User: The target is a cupin domain-containing protein from Caulobacteraceae: MTMIALKAGVAVPELTAWGSPETMGGATLEGDVQISGRTLLGTGRSRQSAGWYAATKGRFRLVYPFQEYATLIEGSLSLTDEATGETVWFEPGDSWIIPKGTPMIWEIHDERAVKHFMVSFDDL

The starting nanobody, numbered sequentially along its chain: EVQLVESGGGLVEAGGSLRLSCVASGLNFEVRNMAWFRQVPGQEREFVSHIDSDDGDTYYADSVKGRFTISRDNAKNAMYLQMNELKPDDTAVYYCAAAKVPLLGTEYEEDFGFWGQGTQVTVSS

Here is the predicted structure of the unmutated complex.
Amino acid sequence: MTMIALKAGVAVPELTAWGSPETMGGATLEGDVQISGRTLLGTGRSRQSAGWYAATKGRFRLVYPFQEYATLIEGSLSLTDEATGETVWFEPGDSWIIPKGTPMIWEIHDERAVKHFMVSFDDL
Amino acid sequence: EVQLVESGGGLVEAGGSLRLSCVASGLNFEVRNMAWFRQVPGQEREFVSHIDSDDGDTYYADSVKGRFTISRDNAKNAMYLQMNELKPDDTAVYYCAAAKVPLLGTEYEEDFGFWGQGTQVTVSS
Repeated sequence: MTMIALKAGVAVPELTAWGSPETMGGATLEGDVQISGRTLLGTGRSRQSAGWYAATKGRFRLVYPFQEYATLIEGSLSLTDEATGETVWFEPGDSWIIPKGTPMIWEIHDERAVKHFMVSFDDL
Repeated sequence: EVQLVESGGGLVEAGGSLRLSCVASGLNFEVRNMAWFRQVPGQEREFVSHIDSDDGDTYYADSVKGRFTISRDNAKNAMYLQMNELKPDDTAVYYCAAAKVPLLGTEYEEDFGFWGQGTQVTVSS
């Protein structure tokens, strides 16, 4: 098992099309959001994974199906916690933690937002 | 719109075989972990088998291991369950399921967000 470095400033790798918010358990609110990604760790029987995720310009709703820690790598993103009504803006280098079950709205303001993520279906 | 449609259920004598099919539409099938669950009325759904999308690795509940074989055909957006040496205890409604999140999803019902309507399998003694 070898360290995987996620360094600032490296190019976003080739990403696989993952679909739309609807195929990820969410709902598109505005635009034509297309989601892509690349898993670096966690497949098969894993309850956790880590990797790359990108979403194109638009807005979508998602009740988070897992715990997430993530860092924004590219783009301008705002996240709204629908339980509290609070909206927070993120720029590259900013991170967030979202508990499983949180009703979130994603808004991607540039052509796309790219994040590094770590998620778990289990309690942390 | 995501749809999962099962087929292939029916009545079979103990010791017999059936092959279930599940055809998916409205999602990128090749990145989805897929599973079969089954349910006897009045009981919770029970995990049967899982096939992951990444390397096609398969996993089985102990009660079906060696008798059931899960497979997938990404070109047809289809998953299959070959059921051999059927026993009366295999009688249930069998459900096709697709994971909520690409490349994730295991044996837990909560990992799956898309479900077919089910197909009845009845094994007579």

Expert: All structures and binding changes here are a model's predictions for each variant, not measurements.

User: What do the binder replacements D54E and T106K do?

Expert: Asp54 in CDR2 and Thr106 in CDR3 have no assignable contacts, because the starting design cannot be placed reliably. The pair is predicted to weaken binding and is dropped. Placement stays uncertain, so no contact explains the loss.

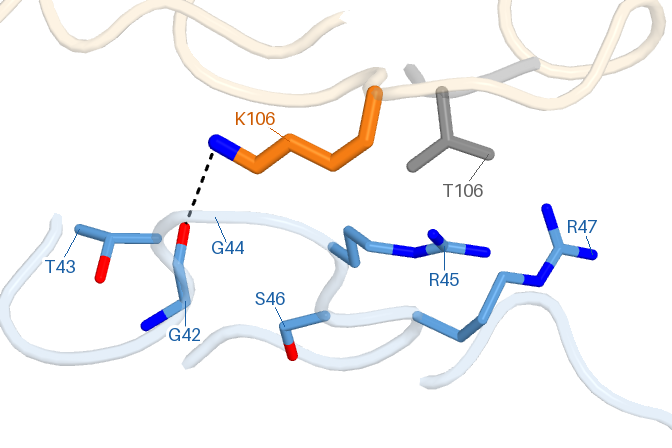
T106K near target residues Gly42 to Arg47, with the old side chain gray, the new one orange and the target's residues blue. In every panel, a dashed line is a polar contact in that particular model; the description keeps to bonds found in a majority of the models.

User: What about K100Q with L103Q?

Expert: Neither CDR3 residue has a reliable partner beforehand. This step brings a predicted gain and becomes the working design. Gln100 hydrogen-bonds to the backbone of target Met24 and rests against Gly25 and Pro65, while binder Gln103 hydrogen-bonds to target Thr39. Neutral amides may suit these polar groups better than a charge or a hydrocarbon, though neither replacement is tested alone.

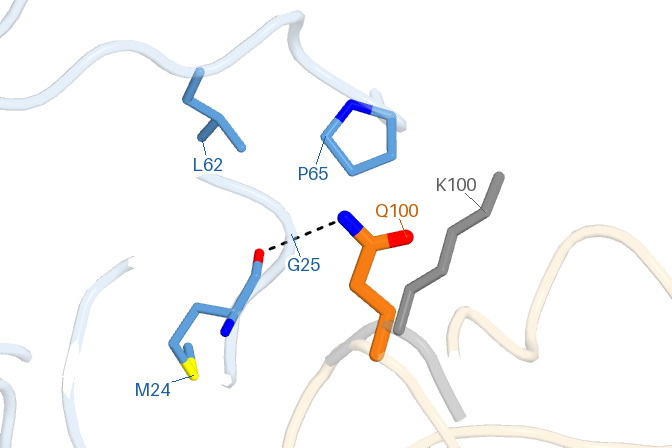
K100Q beside target Met24, Gly25, Leu62 and Pro65.

User: And L27I with T106I?

Expert: Leu27 in CDR1 touches target Thr23, and Thr106 lies against target Arg45. Predicted binding weakens, so neither is kept. The isoleucines retain those contacts, and Ile106 adds target Gly44, but binder Val2 leaves target Thr23 and binder Arg32 loses its hydrogen bond to the target's Trp18 backbone. The altered shapes may nudge neighboring residues out of position.

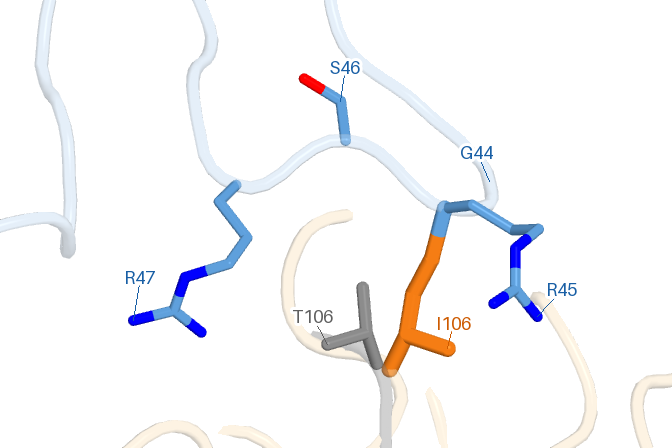
T106I with target residues Gly44 to Arg47.

User: How does T106S fare alone?

Expert: Thr106 starts against target Arg45. Serine is predicted to strengthen binding and joins the working design. It touches the same arginine, so the contacts leave the gain unexplained. Possibly, shedding a methyl group while keeping the hydroxyl eases the loop's fit.

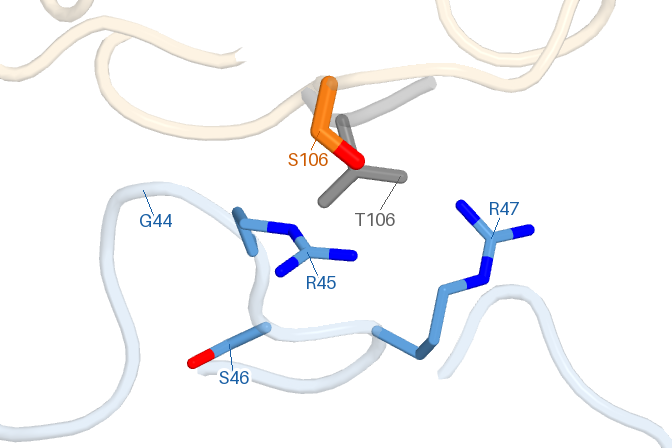
T106S beside target Arg45 and its loop neighbors.

User: What happens with D52Q and L104H?

Expert: Asp52 in CDR2 grazes target Gly44, while Leu104 in CDR3 nestles among target Thr43, Ser46, Gln48, Ser49 and Phe121. The result is a predicted loss, and both are discarded. Gln52 and His104 hydrogen-bond to the target backbone at Gly44 and Ser46 respectively, but His104 packs against only Ser49 and Phe121. The new bonds may not repay the cost of fitting larger polar groups here.

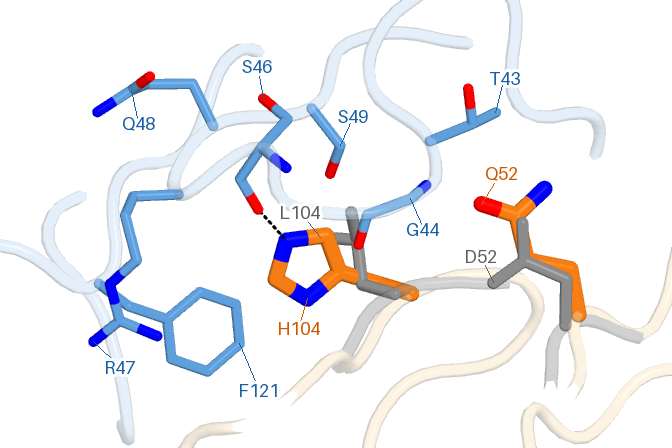
L104H and D52Q among target residues including Gly44, Ser46, Ser49 and Phe121.

User: And A99P with L104D?

Expert: Ala99 in CDR3 has no persistent target partner, and Leu104 occupies the same niche by target Ser49 and Phe121. The predicted gain is large, and both enter the working design. Pro99 still makes no lasting contact, while Asp104 hydrogen-bonds to target Ser49. Binder Val31, His50 and Val101 gain contacts with target Thr16, Gly44 and Trp18 respectively, although Val2 loses its packing and Arg32 two hydrogen bonds. Aspartate may anchor the loop while proline stiffens it, but this step cannot separate their effects.

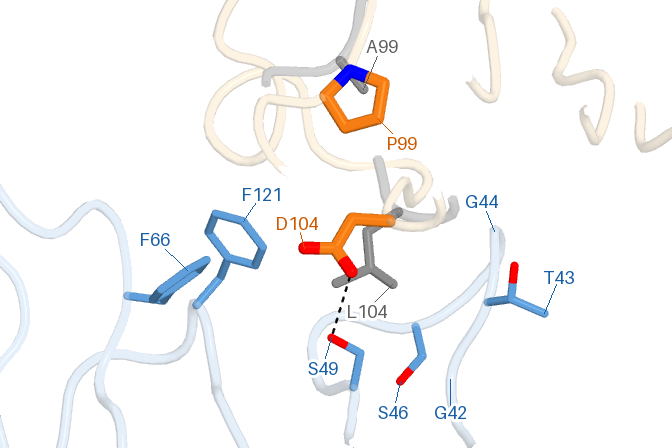
L104D and A99P with target residues including Ser46, Ser49, Phe66 and Phe121.

User: What comes of S106A with E110D?

Expert: Ser106 brushes target Gly44, Ser46 and Arg47, and Glu110 in CDR3 forms a salt bridge with that arginine. Binding is predicted to weaken, so the working design stands. Ala106 meets target Arg45 and Ser46, and Asp110 pairs with target Arg47 and Lys100. However, binder Gly105 and His50 lose their hydrogen bonds to the target backbone from Gly44 to Ser46, which may matter more than added salt bridges.

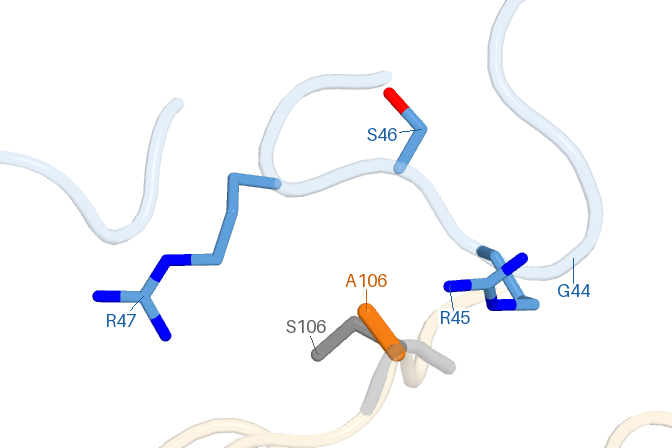
S106A alongside target Gly44, Arg45, Ser46 and Arg47.

User: What does Y108H do?

Expert: Tyr108 in CDR3 leans on target Arg47. Predicted binding is essentially unchanged, and tyrosine stays. Histidine makes the same contact, suggesting that either flat ring can lie against the arginine.

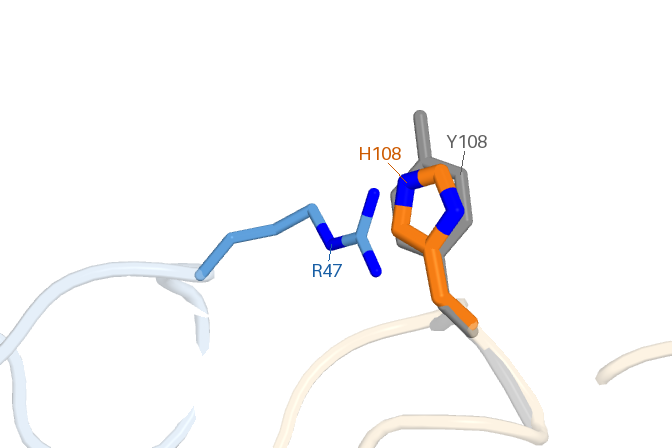
Y108H next to target Arg47.

User: How about N28F with D104E?

Expert: Asn28 in CDR1 hydrogen-bonds to the backbone of target Ala17, and Asp104 to target Ser49. A large predicted loss rules the pair out. Phe28 touches target Ala17 and Gly19, but its ring cannot supply the hydrogen bond. Glu104 still reaches Ser49, yet binder His50 and Gln100 lose their bonds to the target backbone. The longer acid may displace the loop, though either replacement could be responsible.

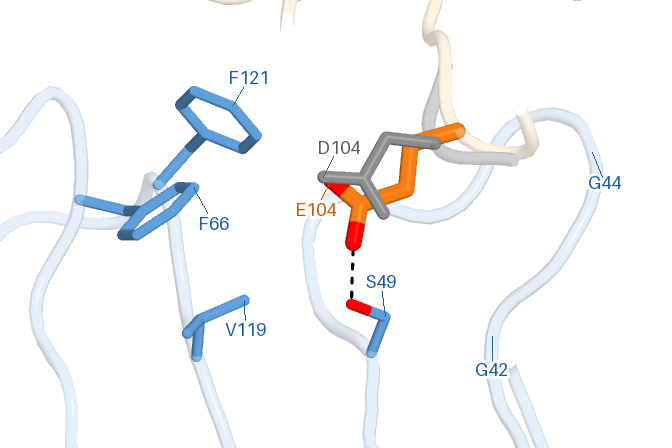
D104E near target Ser49, Phe66, Val119 and Phe121.

User: And Y59D with Q100F?

Expert: Tyr59 in CDR2 rests on target Arg45, while Gln100 bonds to the target's Met24 backbone and touches Gly25 and Pro65. There is little predicted change, and neither is adopted. Asp59 forms a salt bridge with Arg45, and Phe100 contacts target Gly25, Pro65 and Phe121. These additions may offset the hydrogen bonds lost from binder positions 50 and 100.

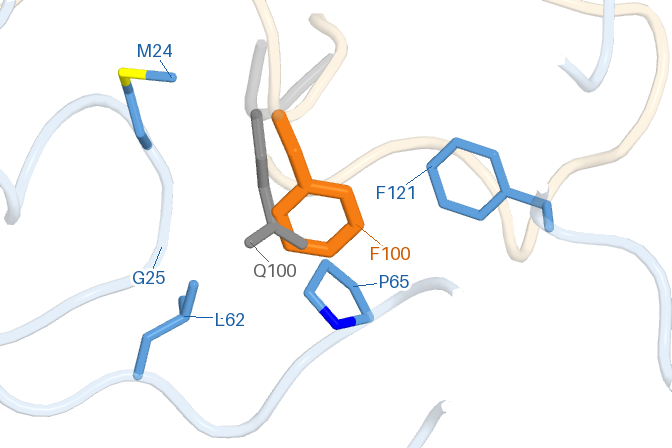
Q100F among target Met24, Gly25, Leu62, Pro65 and Phe121.

User: What follows from P102D with D104P?

Expert: Pro102 in CDR3 sits against target Trp18, and Asp104 bonds to target Ser49. The pair is predicted to weaken binding greatly and is set aside. The variant has no dependable placement, but putting a charge beside tryptophan and replacing a hydrogen-bonding side chain with rigid proline could each be costly.

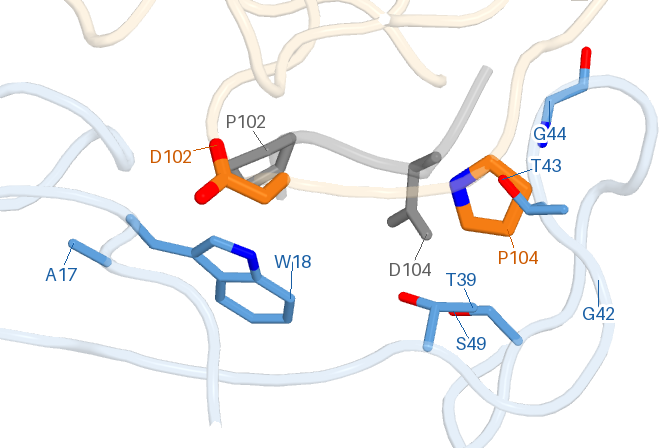
D104P and P102D, laid onto the earlier design's pose, near target Trp18, Thr39 and Ser49.

User: What about G105D with F114H?

Expert: In CDR3, Gly105 pairs backbone to backbone with target Arg45 and Ser46, and Phe114 covers target Thr23 and Met24. Predicted binding falls sharply, so both originals remain. No new contacts can be trusted. A side chain at 105 may obstruct the backbone pairing, and histidine offers methionine a less hydrophobic partner.

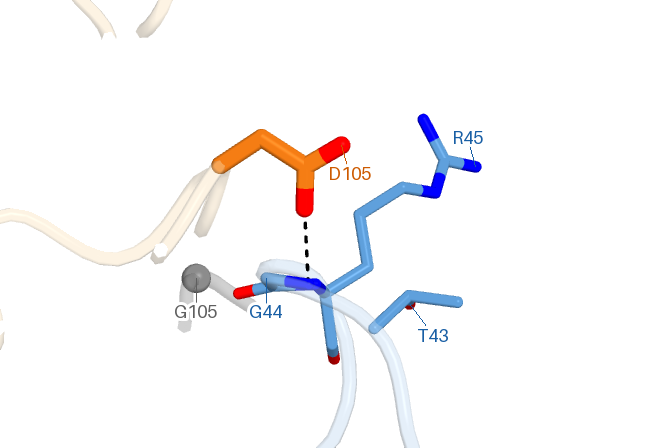
G105D beside target Thr43, Gly44 and Arg45.

User: What does D104L do by itself?

Expert: Asp104 holds the hydrogen bond to target Ser49. Restoring leucine causes a large predicted loss, so aspartate stays. Leu104 touches target Ser46, Gln48, Ser49 and Phe121, but cannot make that bond. Binder His50 and Gln100 also lose their hydrogen bonds, and Val101 shifts from target Trp18 to Phe121. This isolates the value of Asp104, at least with Pro99 present: a short, well-aimed acceptor probably seats the loop better than broad hydrophobic contact.

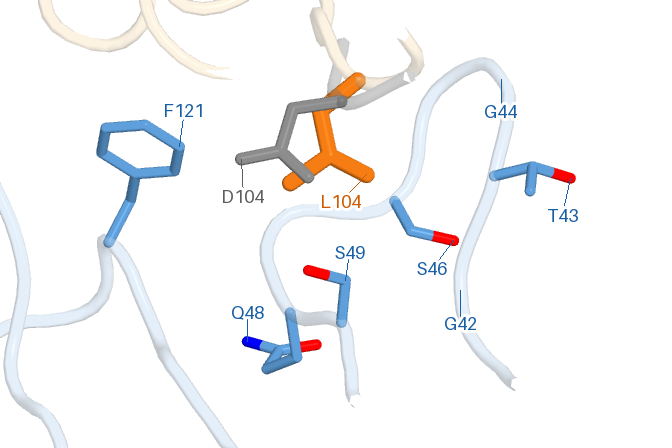
D104L among target Ser46, Gln48, Ser49 and Phe121.

User: And N33R with S106P?

Expert: Asn33 in CDR1 skims target Thr43 and Gly44, and Ser106 lightly meets the same loop. This step is predicted to weaken binding severely and is not carried forward. The binder's position becomes uncertain. Arginine may crowd the site, or proline may distort the backbone beside binder Gly105.

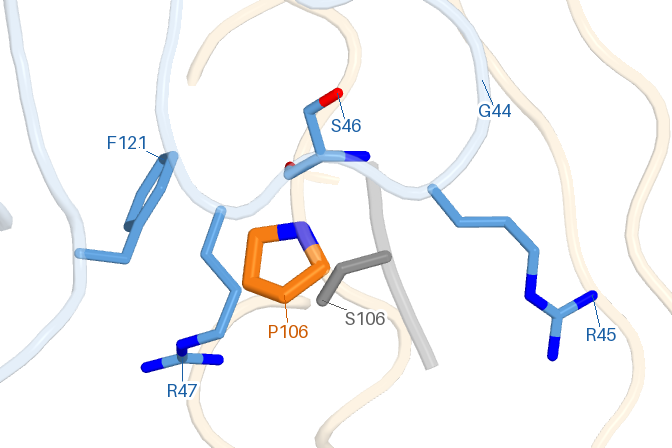
S106P with target residues Gly44 to Arg47 and Phe121.

User: How do R32H and D111G fare?

Expert: Arg32 in CDR1 hydrogen-bonds to the backbone of target Thr23, while Asp111 in CDR3 forms a salt bridge with target Arg47 and touches Phe121. The predicted loss is large, leaving the working design unchanged. No reliable arrangement emerges. Histidine may lack arginine's reach, and glycine removes the charge while probably loosening the loop.

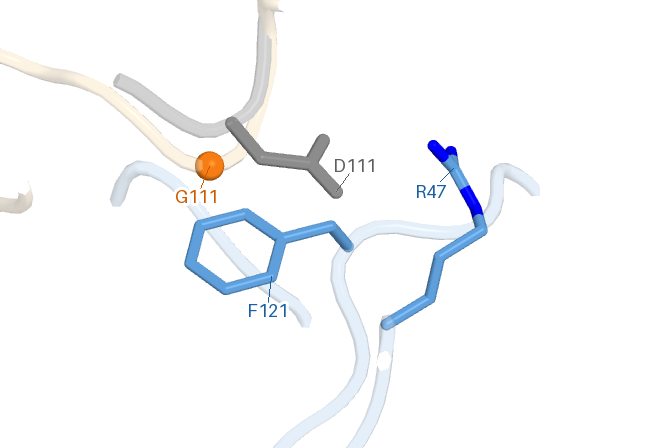
D111G near target Arg47 and Phe121.

User: What about Q103E with D104L?

Expert: Gln103 hydrogen-bonds to both the side chain and backbone of target Thr39, and its own backbone bonds to target Thr43 and Gly44. Asp104 engages target Ser49. Binding is predicted to be much weaker, and the pair is rejected. Glu103 keeps only part of that network, and Leu104 contacts just target Phe121. Since D104L alone gives a large predicted loss, glutamate's share is unclear.

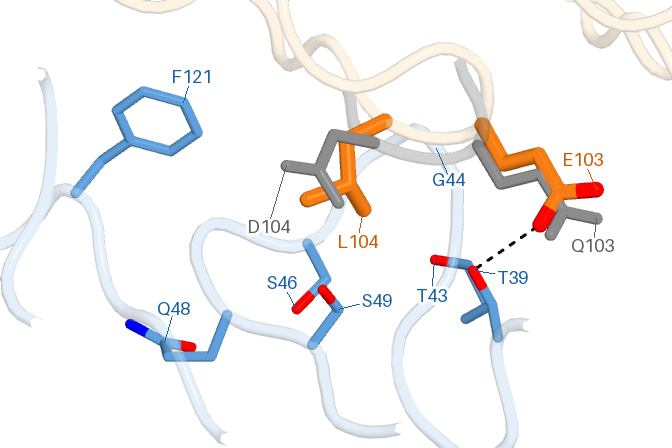
Q103E and D104L with target residues including Thr39, Gly44, Ser49 and Phe121.

User: And V31I with G105Q?

Expert: Val31 in CDR1 touches target Thr16, and Gly105 pairs with the target backbone at Arg45 and Ser46. A steep predicted loss follows, and neither is retained. The complex is too uncertain to show new contacts. As with G105D, a side chain may disrupt the close backbone approach, although both tests include another replacement.

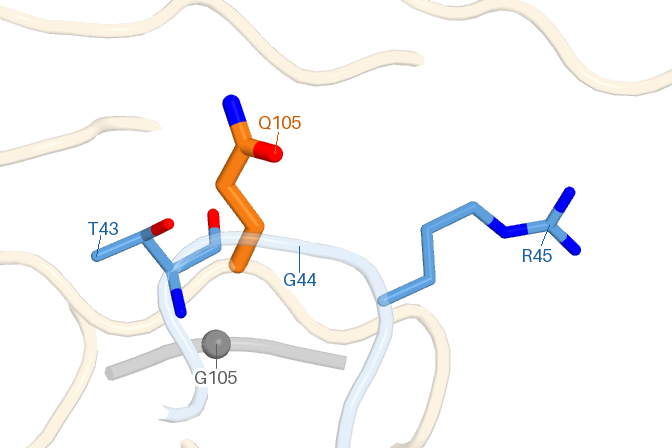
G105Q next to target Thr43, Gly44 and Arg45.

User: Which design comes out best overall?

Expert: The working design carrying A99P, K100Q, L103Q, L104D and T106S, all in CDR3, has a confidently modelled interface and is predicted to bind far more strongly than the start. Its sequence is: EVQLVESGGGLVEAGGSLRLSCVASGLNFEVRNMAWFRQVPGQEREFVSHIDSDDGDTYYADSVKGRFTISRDNAKNAMYLQMNELKPDDTAVYYCAAPQVPQDGSEYEEDFGFWGQGTQVTVSS

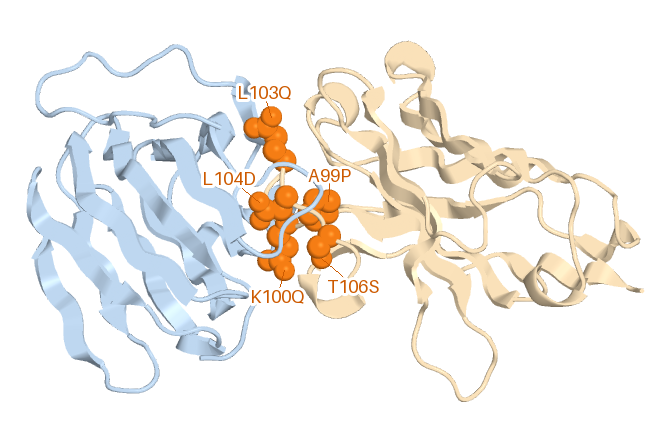
The whole final complex, with the target pale blue, the binder pale orange and side chains that differ from the start as orange spheres.

User: What does this target want from a binder?

Expert: The predictions favor a CDR3 that follows the target's Thr43 to Arg47 loop closely, held by well-placed hydrogen bonds. The clearest preferences are aspartate at binder position 104, facing target Ser49, and small, polar serine at 106. Paired replacements also support glutamines at 100 and 103, facing target Met24 and Thr39, and glycine at 105 for backbone pairing. Pro99 is carried along, but its own contribution is unknown.

Around that core, the modelled binder sets hydrophobic Val101 and Pro102 against target Trp18, Phe114 against target Thr23 and Met24, and acidic Glu110 and Asp111 against target Arg47. Its Asn28 and Arg32 hydrogen-bond to the target backbone. Histidine is tolerated at 108, as is phenylalanine at 100 together with aspartate at 59.

The predictions argue against leucine at 104 and, less directly, histidine, glutamate or proline there, side chains at 105, and bulky or rigid residues at 106. They favor preserving the hydrogen bonds to the target backbone over adding packing or salt bridges at their expense.